Substitutions in a nanobody against a mycobacterial phasin domain-containing protein

The surface covered by the nanobody was largely helical and polar, lined with acidic residues, histidines and serines. It belonged to a phasin domain-containing protein from Mycobacterium, of which the sequence below may represent a single domain. All structures and outcomes described here were computed, and none rests on a binding measurement.

Target sequence: MTRGAEERTPPSQPTLSSITAMQQWWSATQDDFNDMQKSAGDVQQAMTIFRPGALAAACQQVHDSAEVGLQSHLPSPDAELTAEIHAAIEDYHSAAHMCLAVAAGSPVDYDGEFLSSMSQADKHLRAARDIVKRTLSSI

Starting nanobody: QVQLVESGGGLVRTGGSLRLSCAASGSISSDIIMKWYRQAPGLQREWIATIYPSGRTRYASSVEGRFTGSRENEETVYLYLNNLEPEDTAVYYCEVLDYSTGESYWGQGTQVTVSS

Co-folded model of the target and the binder:
């Protein structure tokens, strides 16, 4: 049989209803994603300068962007997306606690653990955004 | 206030295994992240593992594959130490960070000694 390339679709494609659900969810959620990324950047900047009051405010904003902002939109329309956002929230939450402790004068050296948590959180948040992009660009 | 009690340390030979436990009590918030650290003589404290409320875990590269953290419930975690080596000799500490204050609560530590 020389006809070898029947164009079979992948087993799982977004349906029109799931794309619509994602559009509605993303419209409600996008600003909190942007706020999360801004908060993460601000705290990394504040760590570089190390001014305790500014650091504490930036750390608090990371916590609030994750635990109040992103968390308020879970569950998402997609189970993998929900899992990525939840993992990001956990990693940002851990990072925020560590930097609040540093800002409060803790002598504990969290630097490696903090950077690792922030890096993992960022990877999960990027994976989450990629899921949204893939779903929405199916149309 | 959060109070932490660690246990399960001891003397083992190289290649041996131990299970450490940490129980938190007191004014427990739902926002508890429990972590394991160790401190060898003359060295700085080293982060080992984080156990999230969800049960998701993260490990330092120095122990990944040998140590396994697990959560028994909201207030109790375990650390399984496998294939122990002499460089694993340390006091092992449990920590909880208080979300509202950024303050750390630490247990008393439990000694792990690995003999050759």
């Amino acid at each position: 049989m020389t006809r070898g390339a029947e164009e079979r679709t992948p087993p799982s494609q977004p349906t029109l209803s799931s794309i619509t659900a994602m559009q509605q969810w993303w419209s409600a959620t996008q600003d909190d994603f942007n706020d999360m990324q801004k908060s993460a950047g601000d705290v990394q900047q504040a760590m570089t300068i190390f001014r305790p009051g500014a650091l504490a405010a930036a750390c608090q904003q990371v916590h609030d962007s994750a635990e109040v902002g992103l968390q308020s939109h879970l569950p998402s329309p997609d189970a993998e997306l929900t899992a990525e956002i939840h993992a990001a929230i956990e990693d940002y939450h851990s990072a925020a606690h560590m930097c609040l402790a540093v800002a409060a004068g803790s002598p504990v050296d969290y630097d490696g653990e903090f950077l690792s948590s922030m890096s993992q959180a960022d990877k999960h948040l990027r994976a989450a955004r990629d899921i949204v992009k893939r779903t929405l660009s199916s149309i | 206030q959060v109070q932490l009690v660690e246990s399960g340390g001891g003397l083992v030979r190289t290649g041996g295994s131990l299970r450490l436990s940490c129980a938190a009590s007191g004014s427990i918030s739902s926002d508890i992240i429990m972590k394991w650290y160790r401190q060898a003589p003359g060295l700085q404290r080293e982060w080992i593992a984080t156990i999230y409320p969800s049960g998701r875990t993260r490990y330092a590269s120095s122990v990944e594959g040998r140590f396994t953290g697990s959560r028994e419930n909201e207030e109790t975690v375990y650390l399984y130490l496998n294939n122990l080596e002499p460089e694993d000799t340390a006091v092992y500490y449990c920590e909880v960070l208080d979300y509202s204050t950024g303050e750390s609560y630490w247990g008393q530590g439990t000694q792990v000694t690995v003999s050759s």

Residues were numbered sequentially along each chain, without an antibody numbering scheme. In the starting model, the binder's CDR2 loop lay against target A87, E90 and D91, while CDR3 reached target H63 and H97. Binder K35, Y37 and W47 converged on target E113. Each candidate was made from the running best and compared with it.

The first candidate carried G102D in CDR3, where the glycine had no steady contact with the target. The substitution was predicted to be advantageous and was carried forward. The aspartate formed a hydrogen bond to target H93, and binder Y99 gained one to target E67. A carboxylate is a natural partner for a histidine, and supplying one where there had been no side chain probably helped anchor the loop.

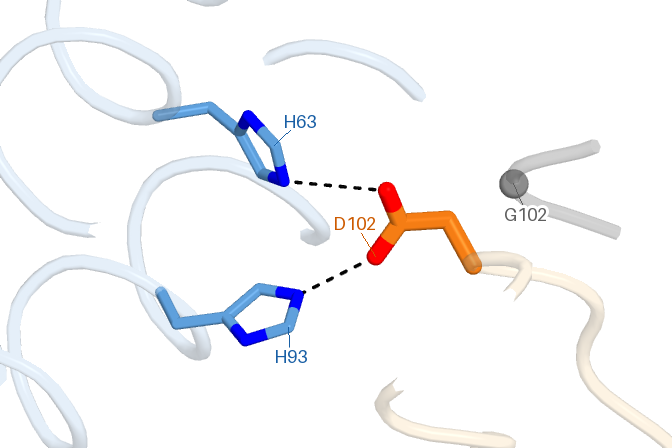
G102D with target H63 and H93, the old binder laid onto the new pose; close-ups show the old side chain in gray, the new one in orange and target residues in blue. Dashes in these pictures mark polar contacts in a single prediction; the discussion ignores those that don't recur across predictions.

S104T altered a CDR3 serine that only grazed target H97. This candidate ranked lower, and the serine was kept. The variant could not be placed on the target with confidence. Threonine retains the hydroxyl but adds a methyl branch, which may have suited the loop poorly, although the contacts offered no explanation.

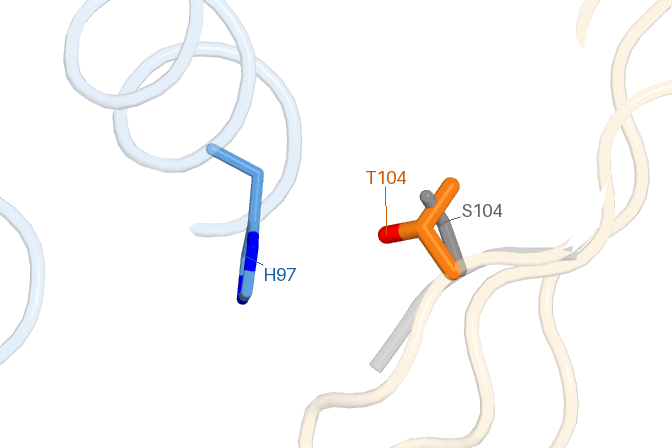
S104T beside target H97.

D102N replaced the aspartate that hydrogen-bonded to target H93 with its neutral amide. The change was predicted to be tolerated, but with no gain the aspartate stayed. Asparagine made only glancing contact with target H63, H93 and H97, and the bond from binder Y99 to target E67 disappeared. Neither that bond nor a negative charge at position 102 therefore seemed essential.

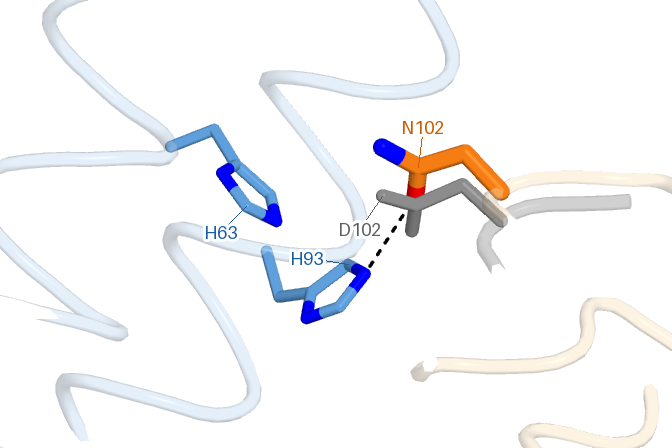
D102N with target H63 and H93.

K35D and L97F were introduced together. The CDR1 lysine had made a salt bridge with target E113 and a hydrogen bond to target S94, while the CDR3 leucine rested against target H97. Predicted affinity was far lower, and both substitutions were dropped. No reliable pose emerged. An aspartate facing E113 would exchange attraction for repulsion, a plausible cause, but the bulkier phenylalanine may also have contributed.

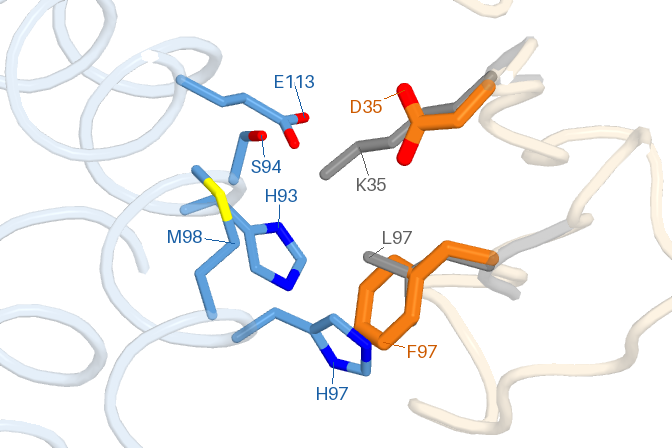
K35D and L97F, laid onto the earlier design's pose, with target H93, S94, H97, M98 and E113.

Y52R changed a CDR2 tyrosine that lay across target E90, D91 and S94 and hydrogen-bonded to D91. It was predicted to be severely damaging and was discarded. The model gave no dependable binding arrangement. Although arginine might seem suited to two acidic neighbours, binder R56 already paired with both, and a flexible cation probably could not replace the flat packing surface of the ring.

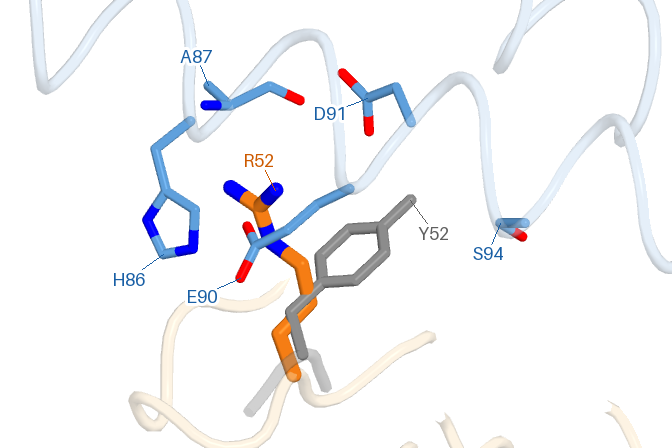
Y52R, laid onto the earlier design's pose, with target H86, A87, E90, D91 and S94.

Another candidate combined Y52L, at the same tyrosine, with S54A, at a CDR2 serine that hydrogen-bonded to target E90. It ranked far lower and was not retained. Its position on the target was uncertain. The pair removed an aromatic ring and the hydroxyls directed at the acidic patch, so lost packing and lost hydrogen bonding were both possible causes.

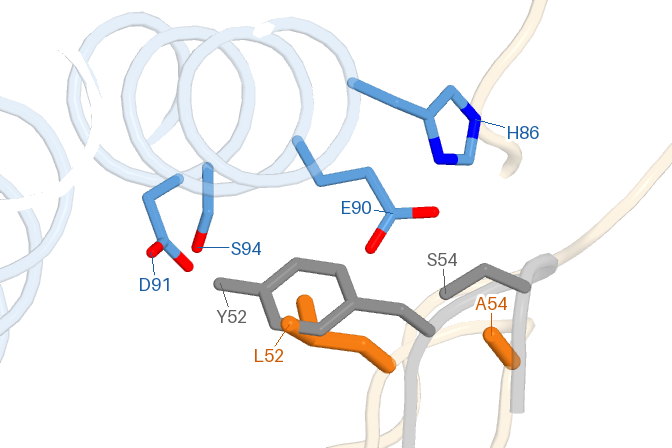
Y52L and S54A with target H86, E90, D91 and S94.

Y99F removed the hydroxyl from a CDR3 tyrosine that hydrogen-bonded to target E67 and packed against E67 and H93. The substitution was predicted to weaken binding, so the tyrosine remained. Phenylalanine still leaned on H93 but no longer engaged E67, and binder Y37 lost its packing against target E113. The hydroxyl appeared useful on this polar surface, though the result with D102N suggested that its partner need not be E67.

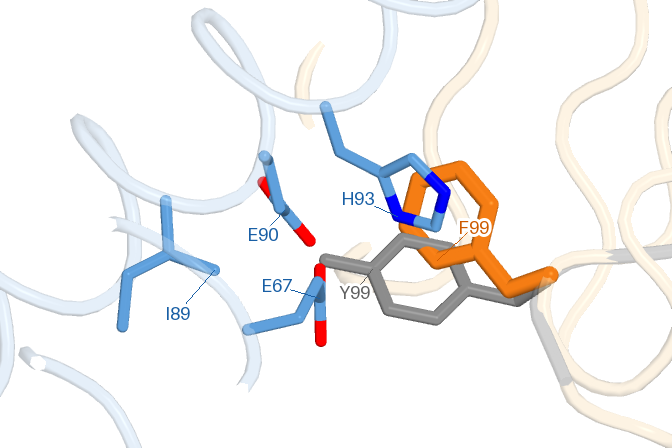
Y99F with target E67, I89, E90 and H93.

K35Q and Y99L together replaced the lysine bound to target S94 and E113 and the tyrosine contacting target E67 and H93. For this pair, predicted affinity was much lower, and the running best was unchanged. No trustworthy complex was obtained. Glutamine cannot form a salt bridge and leucine has neither ring nor hydroxyl, but the loss could not be apportioned between them.

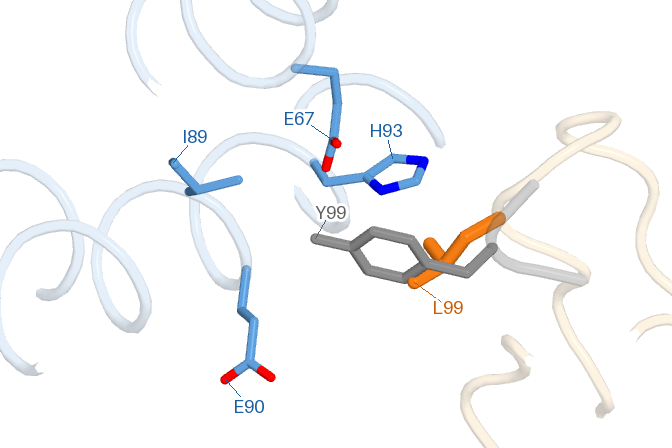
Y99L, laid onto the earlier design's pose, with target E67, I89, E90 and H93.

D102S put a smaller polar residue in place of the aspartate bonded to target H93. The candidate ranked lower and was set aside. Its docking was poorly defined. Since aspartate and asparagine performed alike while serine and glycine fell short of aspartate, the position may have needed a side chain long enough to offer a carbonyl or carboxylate oxygen to the histidines.

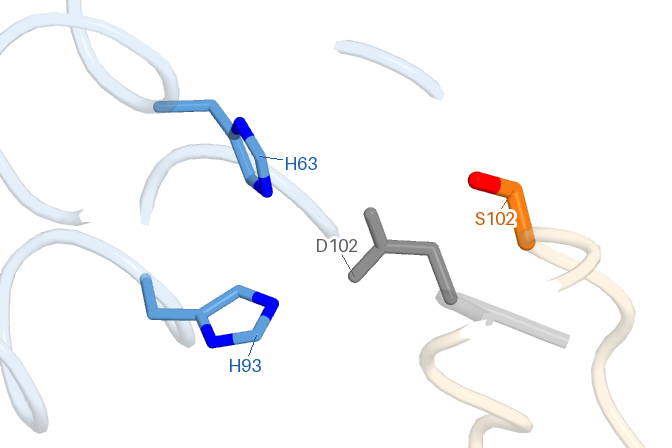
D102S, laid onto the earlier design's pose, with target H63 and H93.

P53I affected a CDR2 proline at the margin of target E90. It was predicted to be damaging, and the proline was preserved. The variant lacked a convincing pose. With so little direct contact to lose, the effect may have come from the backbone, as proline could have held the neighbouring binder residues Y52 and S54 in place.

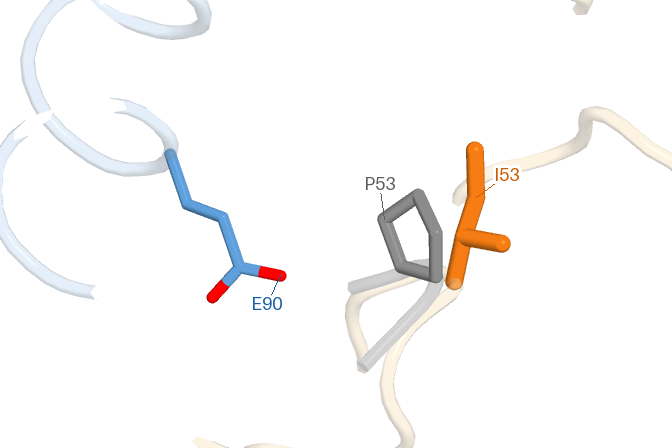
P53I beside target E90.

R58L replaced a CDR2 arginine that packed against and hydrogen-bonded to target S116 and S117. Predicted affinity was essentially unchanged, and the substitution was not adopted. Leucine gave up the serine contacts and settled against target Q120. Either the new packing compensated, or the arginine's hydrogen bonds had been worth little, as is common for polar contacts exposed to water.

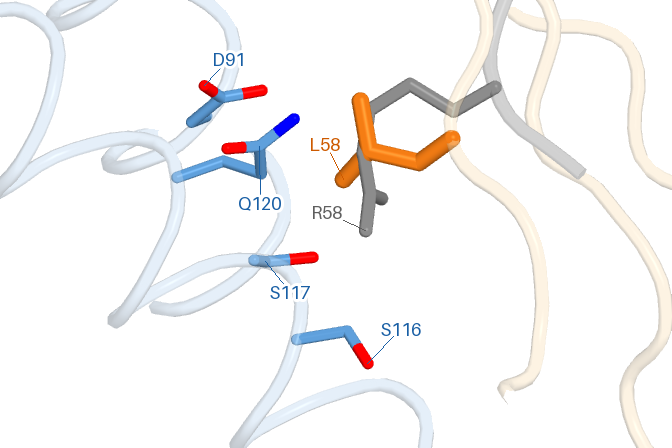
R58L with target D91, S116, S117 and Q120.

Y52N was paired with S104D, changing the tyrosine on target E90, D91 and S94 and the serine that brushed target H97. The combination was predicted to weaken binding greatly and was abandoned. No well-supported pose was found. Loss of the ring was again a likely factor, but position 104 had also been sensitive to a modest change, so either substitution could have been responsible.

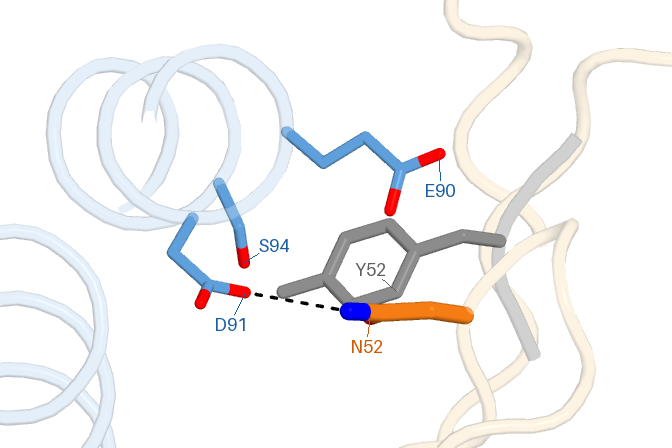
Y52N with target E90, D91 and S94.

T50H and Y52F were combined in CDR2. The threonine had scarcely reached target E113, whereas the tyrosine packed against the target around D91 and donated a hydrogen bond to it. This candidate ranked higher and became the running best. Histidine packed against E113 and hydrogen-bonded to it, while phenylalanine maintained the packing on target E90 and D91. Binder Y99 switched its hydrogen bond from target E67 to the backbone of E90. The added contact with E113 was an attractive explanation, though neither substitution was tested alone. In this combination, at least, position 52 could do without its hydroxyl.

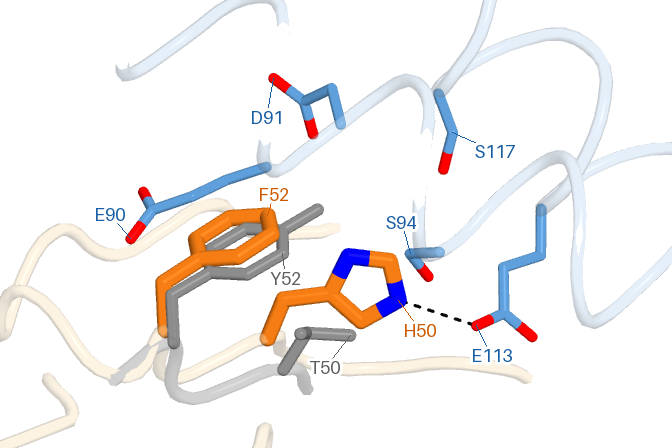
T50H and Y52F with target E90, D91, S94, E113 and S117.

S104T was revisited on the new background, where the serine still lay at the fringe of target H97. Predicted affinity was again lower, and the serine stayed. This time the variant could be placed, with threonine making the same marginal contact. The interface did not explain the penalty, but its recurrence suggested that the branched side chain was unwelcome in the loop.

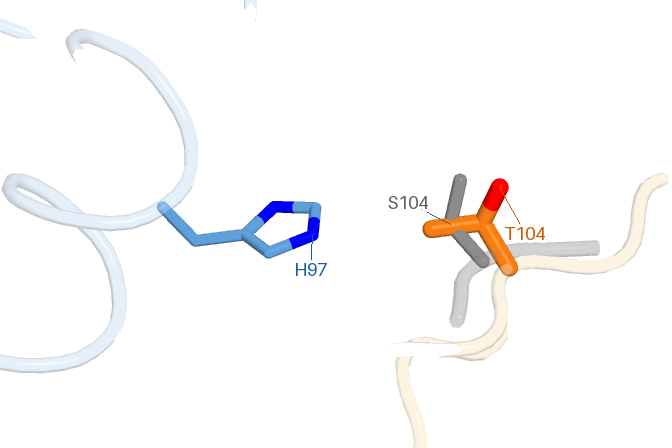
S104T next to target H97.

R58T shortened the arginine, which by then formed a salt bridge with target D91, hydrogen-bonded to S116 and S117, and packed against S116 and Q120. The substitution was predicted to strengthen binding and was carried forward. Threonine only skimmed D91 and Q120, while binder W47 gained packing against target S116. Several other contacts lapsed, including the bond from binder K35 to target S94 and the packing of binder F52 on target D91. The contacts thus did not readily account for the gain. A compact residue may have let the framework sit closer, and the earlier leucine result agreed that arginine was dispensable.

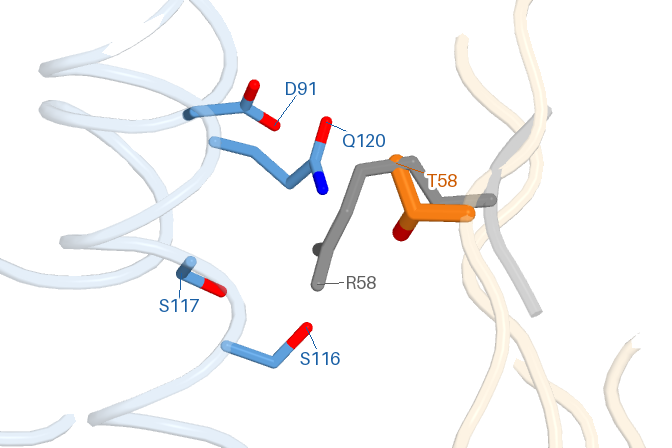
R58T with target D91, S116, S117 and Q120.

R56Y and T58R were then applied together. Binder R56 had formed salt bridges with target E90 and D91, packed against A87 and hydrogen-bonded to its backbone, while T58 lay loosely near target D91 and Q120. The candidate ranked far lower, and both changes were rejected. Its binding mode could not be established. Because arginine at position 58 had been compatible with earlier designs, losing the salt bridges of R56 was the likelier cause, although that substitution was not isolated.

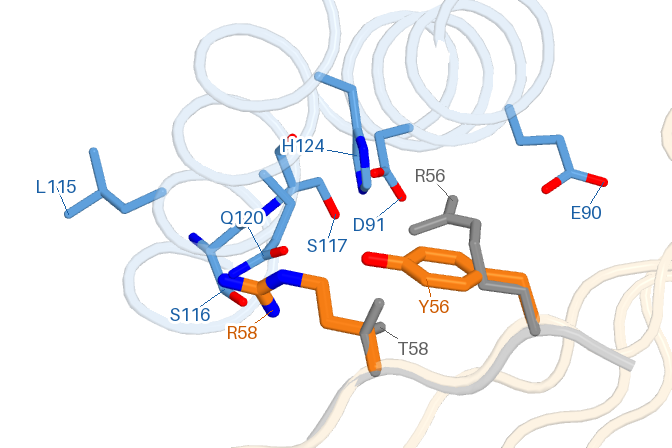
R56Y and T58R, laid onto the earlier design's pose, with target E90, D91, S116, S117 and Q120.

I33L exchanged a CDR1 isoleucine, in faint contact with target S94, for its isomer. It was predicted to be advantageous and was retained. Leucine touched S94 just as lightly, but binder F52 recovered its packing against target D91. The benefit may have been indirect, with the shifted branch point allowing the nearby ring to seat more fully.

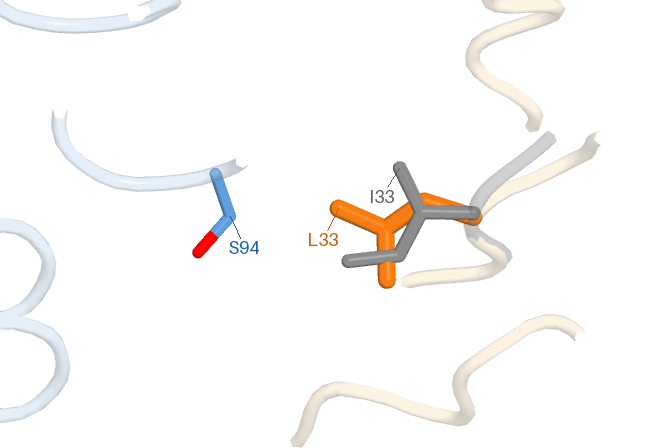
I33L beside target S94.

The best design overall carried I33L, T50H, Y52F, R58T and G102D. It ranked far higher than the starting nanobody, and its interface was predicted with confidence.

Final nanobody: QVQLVESGGGLVRTGGSLRLSCAASGSISSDILMKWYRQAPGLQREWIAHIFPSGRTTYASSVEGRFTGSRENEETVYLYLNNLEPEDTAVYYCEVLDYSTDESYWGQGTQVTVSS

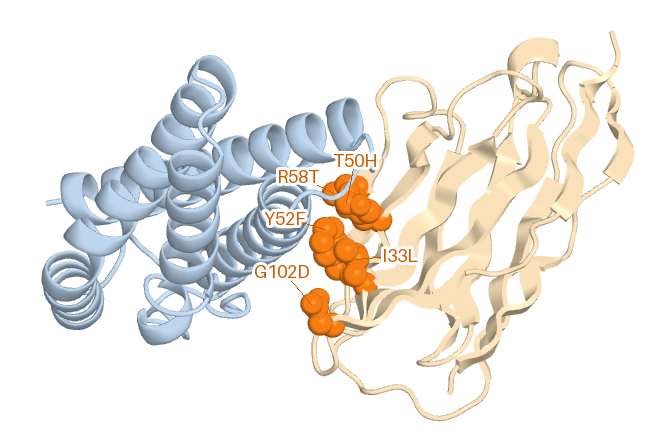
The final complex, with the target in pale blue, the binder in pale orange and side chains that differ from the start as orange spheres.

The predictions favored a binder that engaged three parts of this target. Around target E113, they favored a positive charge and hydrogen-bond donors, supplied by binder K35, Y37 and H50, with W47 packing alongside. At target E90 and D91, they favored an aromatic ring at binder position 52, a hydroxyl at 54 and arginine at 56. Against target H93 and H97, the preferred arrangement was binder L97, tyrosine at 99 and aspartate or asparagine at 102, with the aspartate bonded to H97 in the final model. Support for K35, S54, R56 and L97 came only from contacts and paired substitutions, and Y37 and W47 were never varied.

At the edges, the predictions favored leucine at binder position 33, a compact threonine at 58, and the original P53 and S104. They argued against nonaromatic residues at 52, removing the hydroxyl at 99, shortening the side chain at 102 and, less directly, giving up the positive charges at 35 and 56.